Substitutions in a minibinder against a Leviviricetes coat protein

Target, the Leviviricetes coat protein: MLPDPVTVTAASPTPQLVFSIIKQDGYGSERVDTGGNGYSVIINHSKSATKGTRHYVQMTQTVAATDPITGQTRNVVCSVSFSIARPSFGFTDAAVVALAKALTDFRDDSEVTTAKLVQFQS

Starting minibinder: HHPLSDEEKARGLLAFFAAVDAQQHAVLRDLAEREARRRGVDDDAAAVQRLQNDLMRESFRAESVFLDALPDDEVNEEGGRRFIAEFAARYQ

Computed backbone of the complex, before any changes:
Amino acid sequence: MLPDPVTVTAASPTPQLVFSIIKQDGYGSERVDTGGNGYSVIINHSKSATKGTRHYVQMTQTVAATDPITGQTRNVVCSVSFSIARPSFGFTDAAVVALAKALTDFRDDSEVTTAKLVQFQS
Amino acid sequence: HHPLSDEEKARGLLAFFAAVDAQQHAVLRDLAEREARRRGVDDDAAAVQRLQNDLMRESFRAESVFLDALPDDEVNEEGGRRFIAEFAARYQ
Repeated sequence: MLPDPVTVTAASPTPQLVFSIIKQDGYGSERVDTGGNGYSVIINHSKSATKGTRHYVQMTQTVAATDPITGQTRNVVCSVSFSIARPSFGFTDAAVVALAKALTDFRDDSEVTTAKLVQFQS
Repeated sequence: HHPLSDEEKARGLLAFFAAVDAQQHAVLRDLAEREARRRGVDDDAAAVQRLQNDLMRESFRAESVFLDALPDDEVNEEGGRRFIAEFAARYQ
């Protein structure tokens, strides 16, 4: 069972995040950062013993922003997500963990980076 | 009758999940916004996000049930699109 809360170390400009569970069941959880800066995390699972499983993590941030066209301030949401699709056989837990690490290493590699992705590089 | 190979089943499952993943966020956001308008809380971004998070959790629960019952030859891209459409229809 994942701990409650989960603490994410500060990484400027992002403050330390403390994700406390507000809802949970056998298929997932929702956490909200106690710092009041608009961060939330969901974790969801789907399971079929004969077909496969899916695991999904999404972090969202809600911020107040001024629409440059209307001049009105309203709340907007950005999300980042991670998803695992695993068949019912052929991959051990360790193999799935290794594939997940390879993806995050790819994203963080200096030849890729999120900064380049948001600039439409592919 | 040509039973599916293990490779065909795995490819179908990945296509099912990819189809769900591609549509899930936008479809469930739209549902959450409609429900928030019905409740008169659509100007509260936290309330809208909480509604969407509830729908996301419910959709994974429903996905588990749907997949378990789905015939192997329907575990594919079209099956994933059908799942999302059927799930969304519950909340219309």

All structures described here, and all gains, losses and neutral effects, are computed rather than measured.

(1) Changing binder phenylalanine 17 to tyrosine and arginine 61 to phenylalanine leaves predicted binding about level with the starting design, which remains the baseline. Tyr17 keeps the ring's contacts with target Arg54 and Ala85, and hydrogen-bonds to the backbone of target Thr53 where Phe17 only packs. Phe61 still lies against target Tyr27 but cannot form arginine's salt bridge to target Asp25. The effects may be small or may cancel.

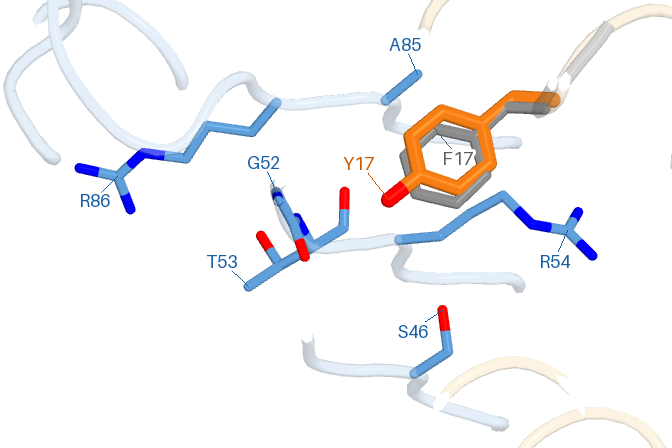
Phenylalanine 17 to tyrosine near target Thr53, Arg54 and Ala85, with the old side chain gray, the new one orange and target residues blue. Here and below, any dashes link polar atoms that lie close in one sampled model; the description keeps to bonds found in a majority of the models.

(2) With lysine 9 to alanine and alanine 45 to proline, the modelled interface is essentially as good as before. Neither residue at position 9 touches the target consistently, and proline meets target Asn75 as alanine does. A salt bridge appears between binder Asp72 and target Lys51 without evident net benefit, and the baseline is kept.

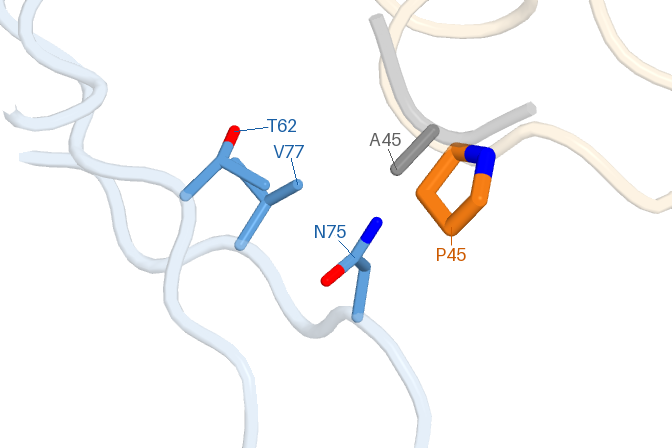
Alanine 45 to proline, with target Thr62, Asn75 and Val77.

(3) The variant combining asparagine 53 to threonine and phenylalanine 60 to lysine is expected to be a much weaker binder. In the baseline, Asn53 hydrogen-bonds to target Glu30 and touches target Ile42, while Phe60 covers the strand surface formed by target Asn44, His45, Ser46, Arg54 and Tyr56. The variant cannot be placed reliably, so its contacts are unknown. Exchanging a broad ring for a positive charge beside target Arg54 is a plausible cause, although Thr53 may contribute.

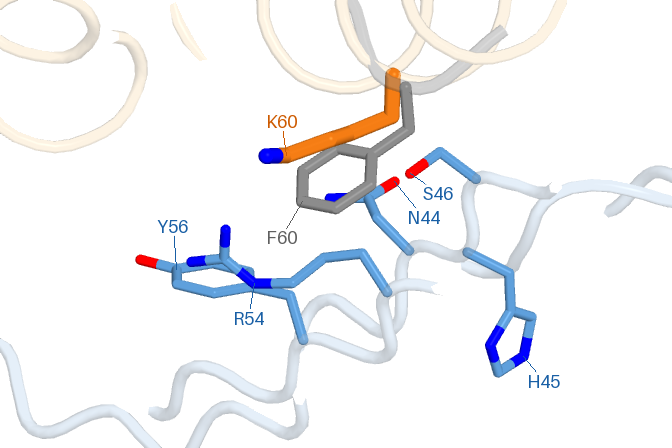
Phenylalanine 60 to lysine, with target Asn44, His45, Ser46, Arg54 and Tyr56.

(4) Asparagine 53 to histidine, together with serine 64 to isoleucine, is predicted to impair binding. His53 preserves the contacts with target Glu30 and Ile42. Ile64 reaches target Tyr27 but gives up serine's hydrogen bond to the backbone of target Lys47. Elsewhere, new polar contacts form, while binder Arg57, Arg61 and Asp68 lose interactions with target Asp25, Tyr27 and Lys51, respectively. The missing hydroxyl and these nearby losses may outweigh the gains.

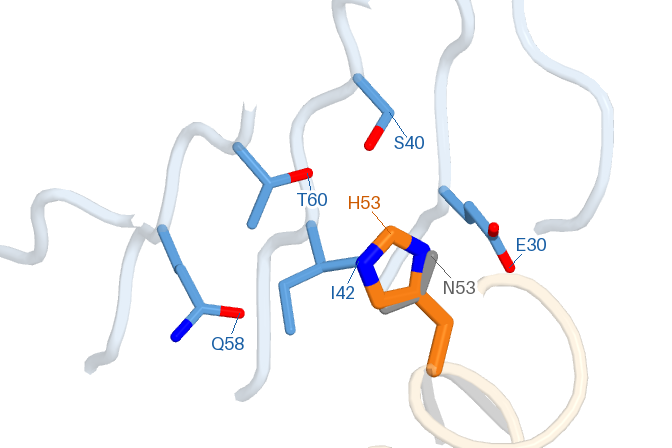
Asparagine 53 to histidine, with target Glu30, Ser40 and Ile42.

(5) On changing glutamine 49 to arginine and serine 64 to aspartate, the modelled interface deteriorates sharply. Baseline Gln49 only grazes target Thr60 and Val77, whereas Ser64 sits against target Ser46 and bonds to the Lys47 backbone. No dependable binding geometry emerges for the variant. A carboxylate may be hard to accommodate so close to the target strand, but an effect of Arg49 cannot be excluded.

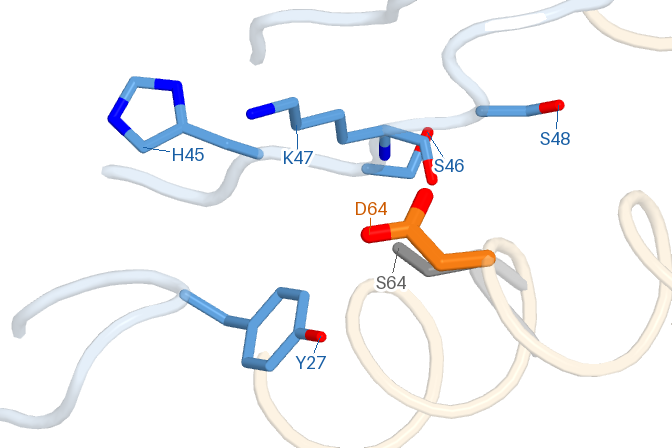
Serine 64 to aspartate, superimposed on the baseline pose, with target Tyr27, Ser46 and Lys47.

(6) Aspartate 21 to tyrosine and histidine 25 to threonine have little net effect on predicted binding. Position 21, on the first helix, trades a salt bridge with target Arg54 for packing against target Tyr56 and Ser83, and position 25 stays at the fringe of the interface. The aromatic contact may compensate for the lost charge pair. Neither substitution is carried forward.

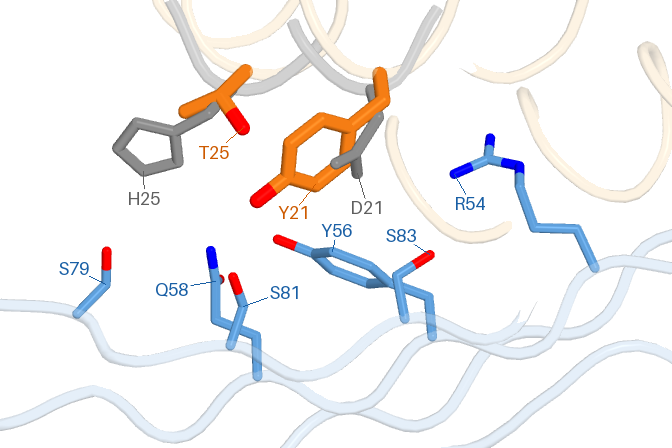
Aspartate 21 to tyrosine and histidine 25 to threonine, with target Arg54, Tyr56, Gln58 and Ser83.

(7) A weaker binder is expected from glutamine 24 to leucine combined with arginine 61 to proline. Leucine cannot make Gln24's hydrogen bond to target Arg54, and proline lacks the long cationic side chain that reaches target Asp25 and Tyr27. Proline also removes a backbone hydrogen-bond donor within the binder's second helix and could distort it. Both explanations are tentative, because the variant's placement is uncertain.

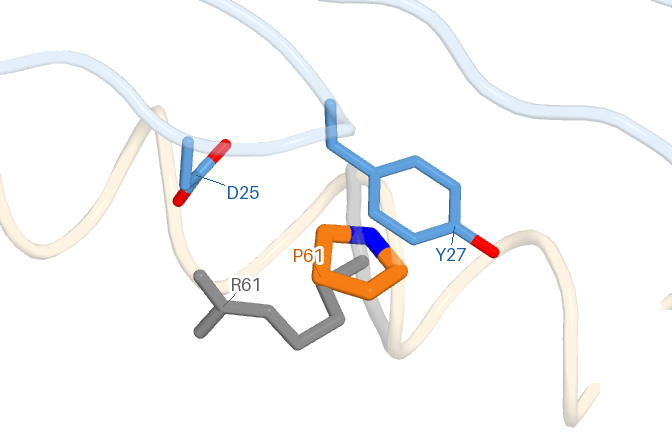
Arginine 61 to proline, with target Asp25 and Tyr27.

(8) Pairing alanine 45 to serine with leucine 67 to phenylalanine is predicted to impair binding. In the baseline, Ala45 touches target Asn75, while Leu67 rests against target Ser48 and bonds through its backbone to target Lys51. The model does not settle on a bound arrangement for the variant. A larger, rigid ring might crowd this end of the second helix, though the two substitutions are not separated.

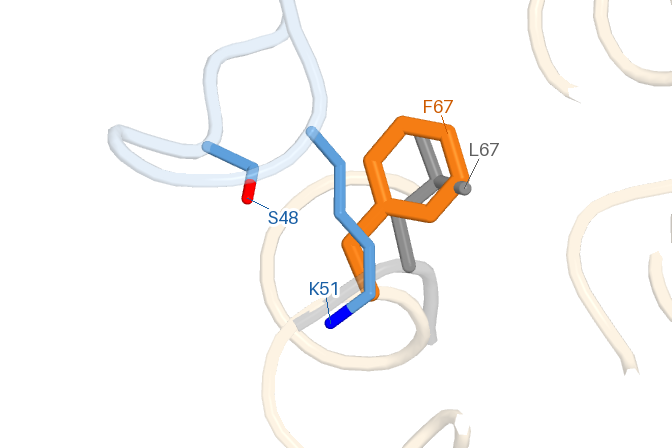
Leucine 67 to phenylalanine, with target Ser48 and Lys51.

(9) With leucine 13 to arginine and phenylalanine 60 to arginine, the modelled interface deteriorates greatly. Baseline Leu13 lies against target Lys51 and Pro87, and Phe60 against the patch containing target Arg54 and Tyr56. The new contacts cannot be assigned, but each substitution replaces a hydrophobic group with a positive charge near a basic target residue. Repulsion and lost packing would also fit the result with Lys60 in variant 3.

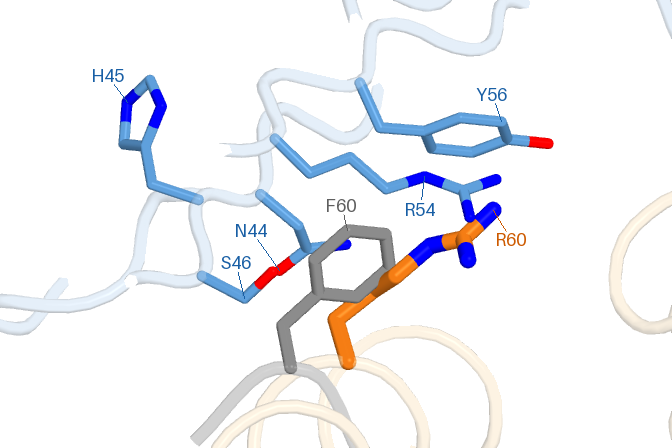
Phenylalanine 60 to arginine, with target Asn44, Ser46, Arg54 and Tyr56.

(10) The variant carrying phenylalanine 17 to serine and aspartate 54 to asparagine is expected to be a weaker binder. Serine is too small to reproduce the ring's packing against target Thr53, Arg54 and Ala85. Neutralizing binder Asp54 removes a like-charge approach to target Glu30, but also the charge that pairs with target Lys23. Either loss could matter, and there is no trustworthy model of the complex to distinguish them.

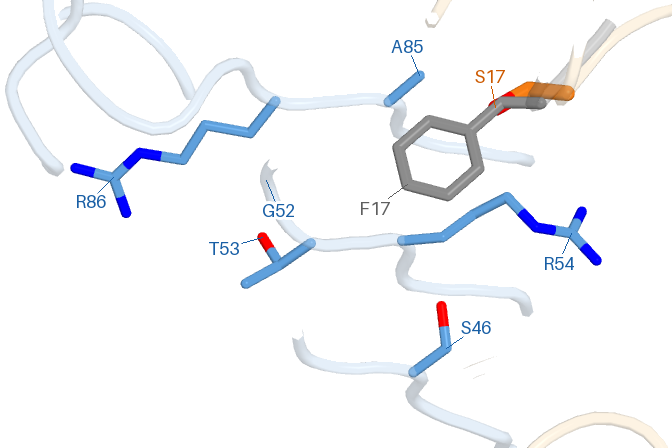
Phenylalanine 17 to serine, with target Thr53, Arg54 and Ala85.

(11) Alanine 18 to glycine and glutamate 35 to arginine are together predicted to improve binding. Both positions lie on the first helix, and neither makes a persistent target contact before or after substitution, so the contacts do not explain the gain. This variant becomes the baseline.

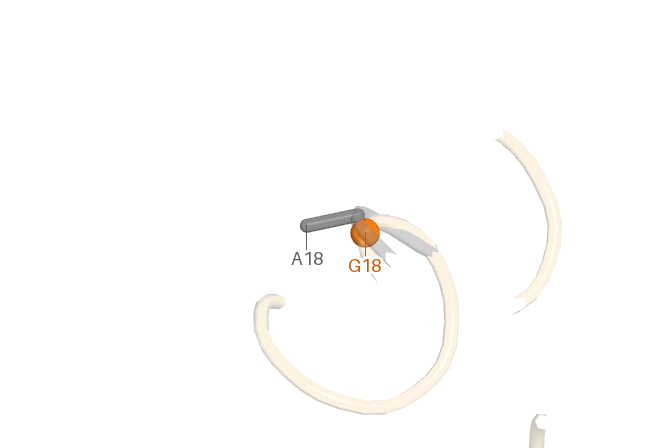
Alanine 18 to glycine, with no target residue near enough to be drawn.

(12) When glutamine 24 to leucine and phenylalanine 60 to tyrosine are added to the new baseline, the modelled interface deteriorates. Tyr60 covers the same target residues as phenylalanine, but Leu24 merely brushes target Arg54, to which glutamine hydrogen-bonds. Binder Leu13, Leu14 and Phe17 also lose contact with target Pro87, Ala85 and Thr53, respectively, suggesting a less well seated first helix. Leu24 is shared with variant 7 and is a reasonable suspect, although the added hydroxyl at position 60 may play a part.

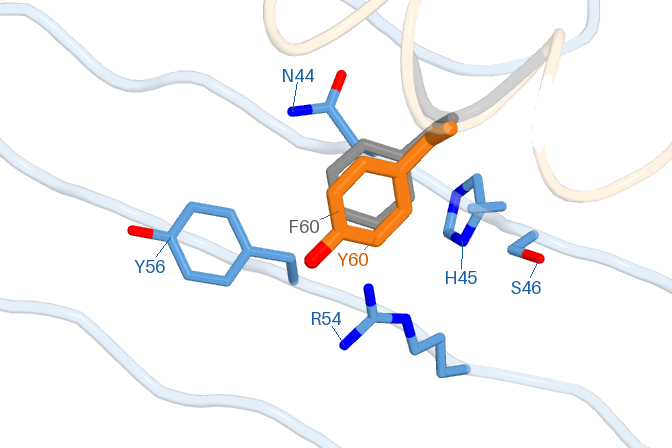
Phenylalanine 60 to tyrosine, with target Asn44, His45, Ser46, Arg54 and Tyr56.

(13) Valine 20 to aspartate with arginine 61 to tryptophan is predicted to impair binding severely. In the baseline, Val20 has only marginal contact with target Arg54, and Arg61 lies against target Tyr27. The variant's bound geometry is unresolved. Aspartate might be partly buried without achieving a good salt bridge, or tryptophan might be too bulky. Aromatic character alone is an unlikely cause, since Phe61 is tolerated in variant 1.

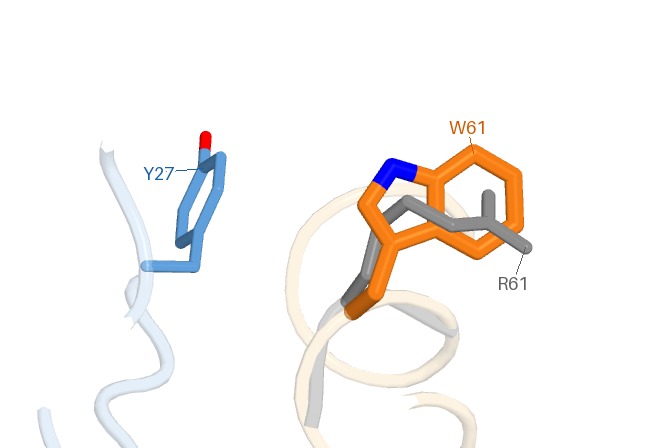
Arginine 61 to tryptophan, with target Tyr27.

(14) After glutamine 24 to glutamate and alanine 46 to valine, expected binding is about the same. The hydrogen bond to target Arg54 becomes a salt bridge, and Val46 reaches target Thr62, whereas alanine has no stable partner. Unlike leucine, glutamate preserves a polar link to the arginine, which may explain its tolerance. The added contact brings no clear advantage, and the baseline stands.

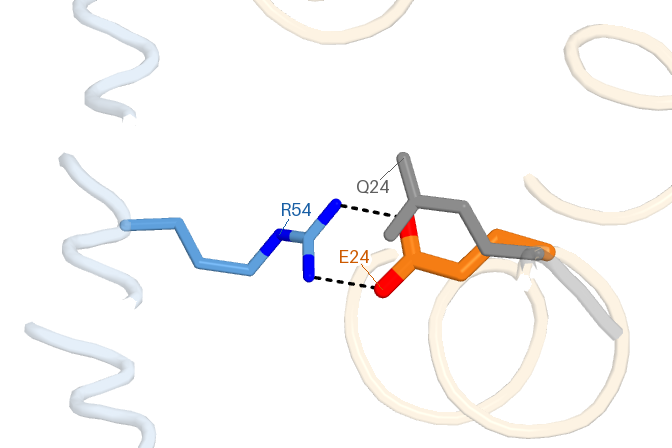
Glutamine 24 to glutamate, with target Arg54.

(15) Histidine 25 to methionine and alanine 45 to asparagine are predicted to be roughly neutral together. Met25 skims target Tyr56 and Gln58, remaining as peripheral as histidine. Asn45 keeps the contact with target Asn75 and adds a hydrogen bond to its backbone, which may do little more than replace bonds to water. Neither substitution is retained.

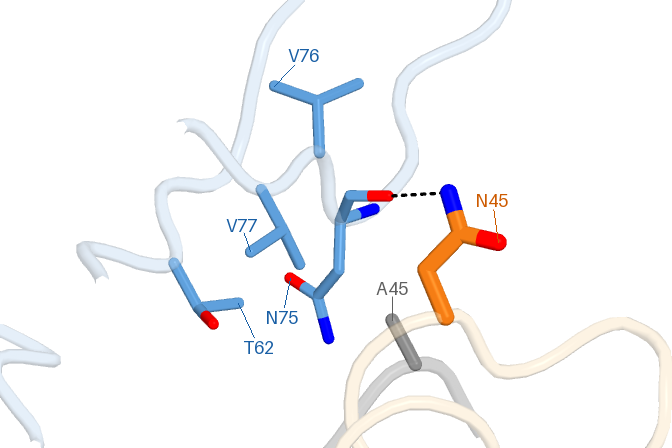
Alanine 45 to asparagine, with target Thr62, Asn75, Val76 and Val77.

(16) The variant with leucine 13 to threonine and glutamine 23 to isoleucine is expected to be a much stronger binder. Thr13 gives up leucine's contact with target Pro87, but stays against target Lys51 and hydrogen-bonds to its backbone. Binder Ala10 now meets target Phe89, and binder Phe17 extends its packing to target Gly52. The smaller, polar residue may let the first helix settle closer. Position 23 has no lasting target contact in either form, but an indirect contribution remains possible. Both substitutions are kept.

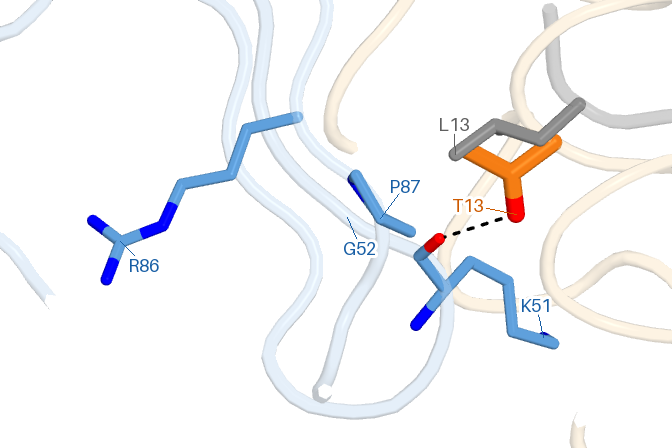
Leucine 13 to threonine, with target Lys51, Gly52, Arg86 and Pro87.

The best design overall carries Thr13, Gly18, Ile23 and Arg35. Its interface is modelled with confidence, and it is predicted to bind far better than the starting design.

Final minibinder: HHPLSDEEKARGTLAFFGAVDAIQHAVLRDLAERRARRRGVDDDAAAVQRLQNDLMRESFRAESVFLDALPDDEVNEEGGRRFIAEFAARYQ

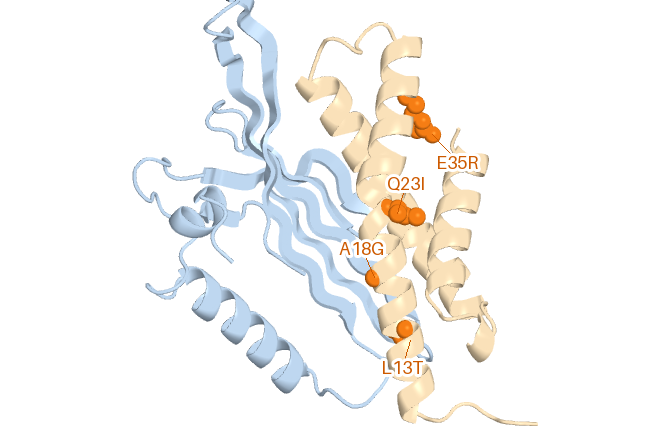
The final complex, with the target pale blue, the binder pale orange and side chains that differ from the start shown as orange spheres.

The predictions favor two helices laid across the target's strands, with aromatic packing surrounded by polar contacts. Binder Phe60 covers the patch around target Asn44, Arg54 and Tyr56, and a ring at binder position 17 covers target Gly52 to Arg54 and Ala85. Target Arg54 also takes polar partners from binder Asp21, Gln24 and Glu63, although variants with Tyr21 or Glu24 are tolerated. Threonine at position 13, bonded to the backbone of target Lys51, accompanies the largest predicted gain, together with Ile23.

Along the second helix, the favored design pairs binder Asn53 with target Glu30, binder Asp54 with target Lys23, and binder Arg57 and Arg61 with target Asp25. It keeps hydrophobic Met56 against target Ile42 and Tyr56, a small hydroxyl side chain at position 64 for the target Lys47 backbone, and Leu67 and Asp68 beside target Ser48 and Lys51.

The predictions argue against a positive charge at binder position 60 or 13, serine at 17, leucine at 24, proline or tryptophan at 61, isoleucine or aspartate at 64, and phenylalanine at 67. Each of these is seen only alongside another substitution, so partners such as Asp20 and Asn54 also warrant caution. Extra contacts at peripheral positions 45 and 46 bring no clear predicted benefit.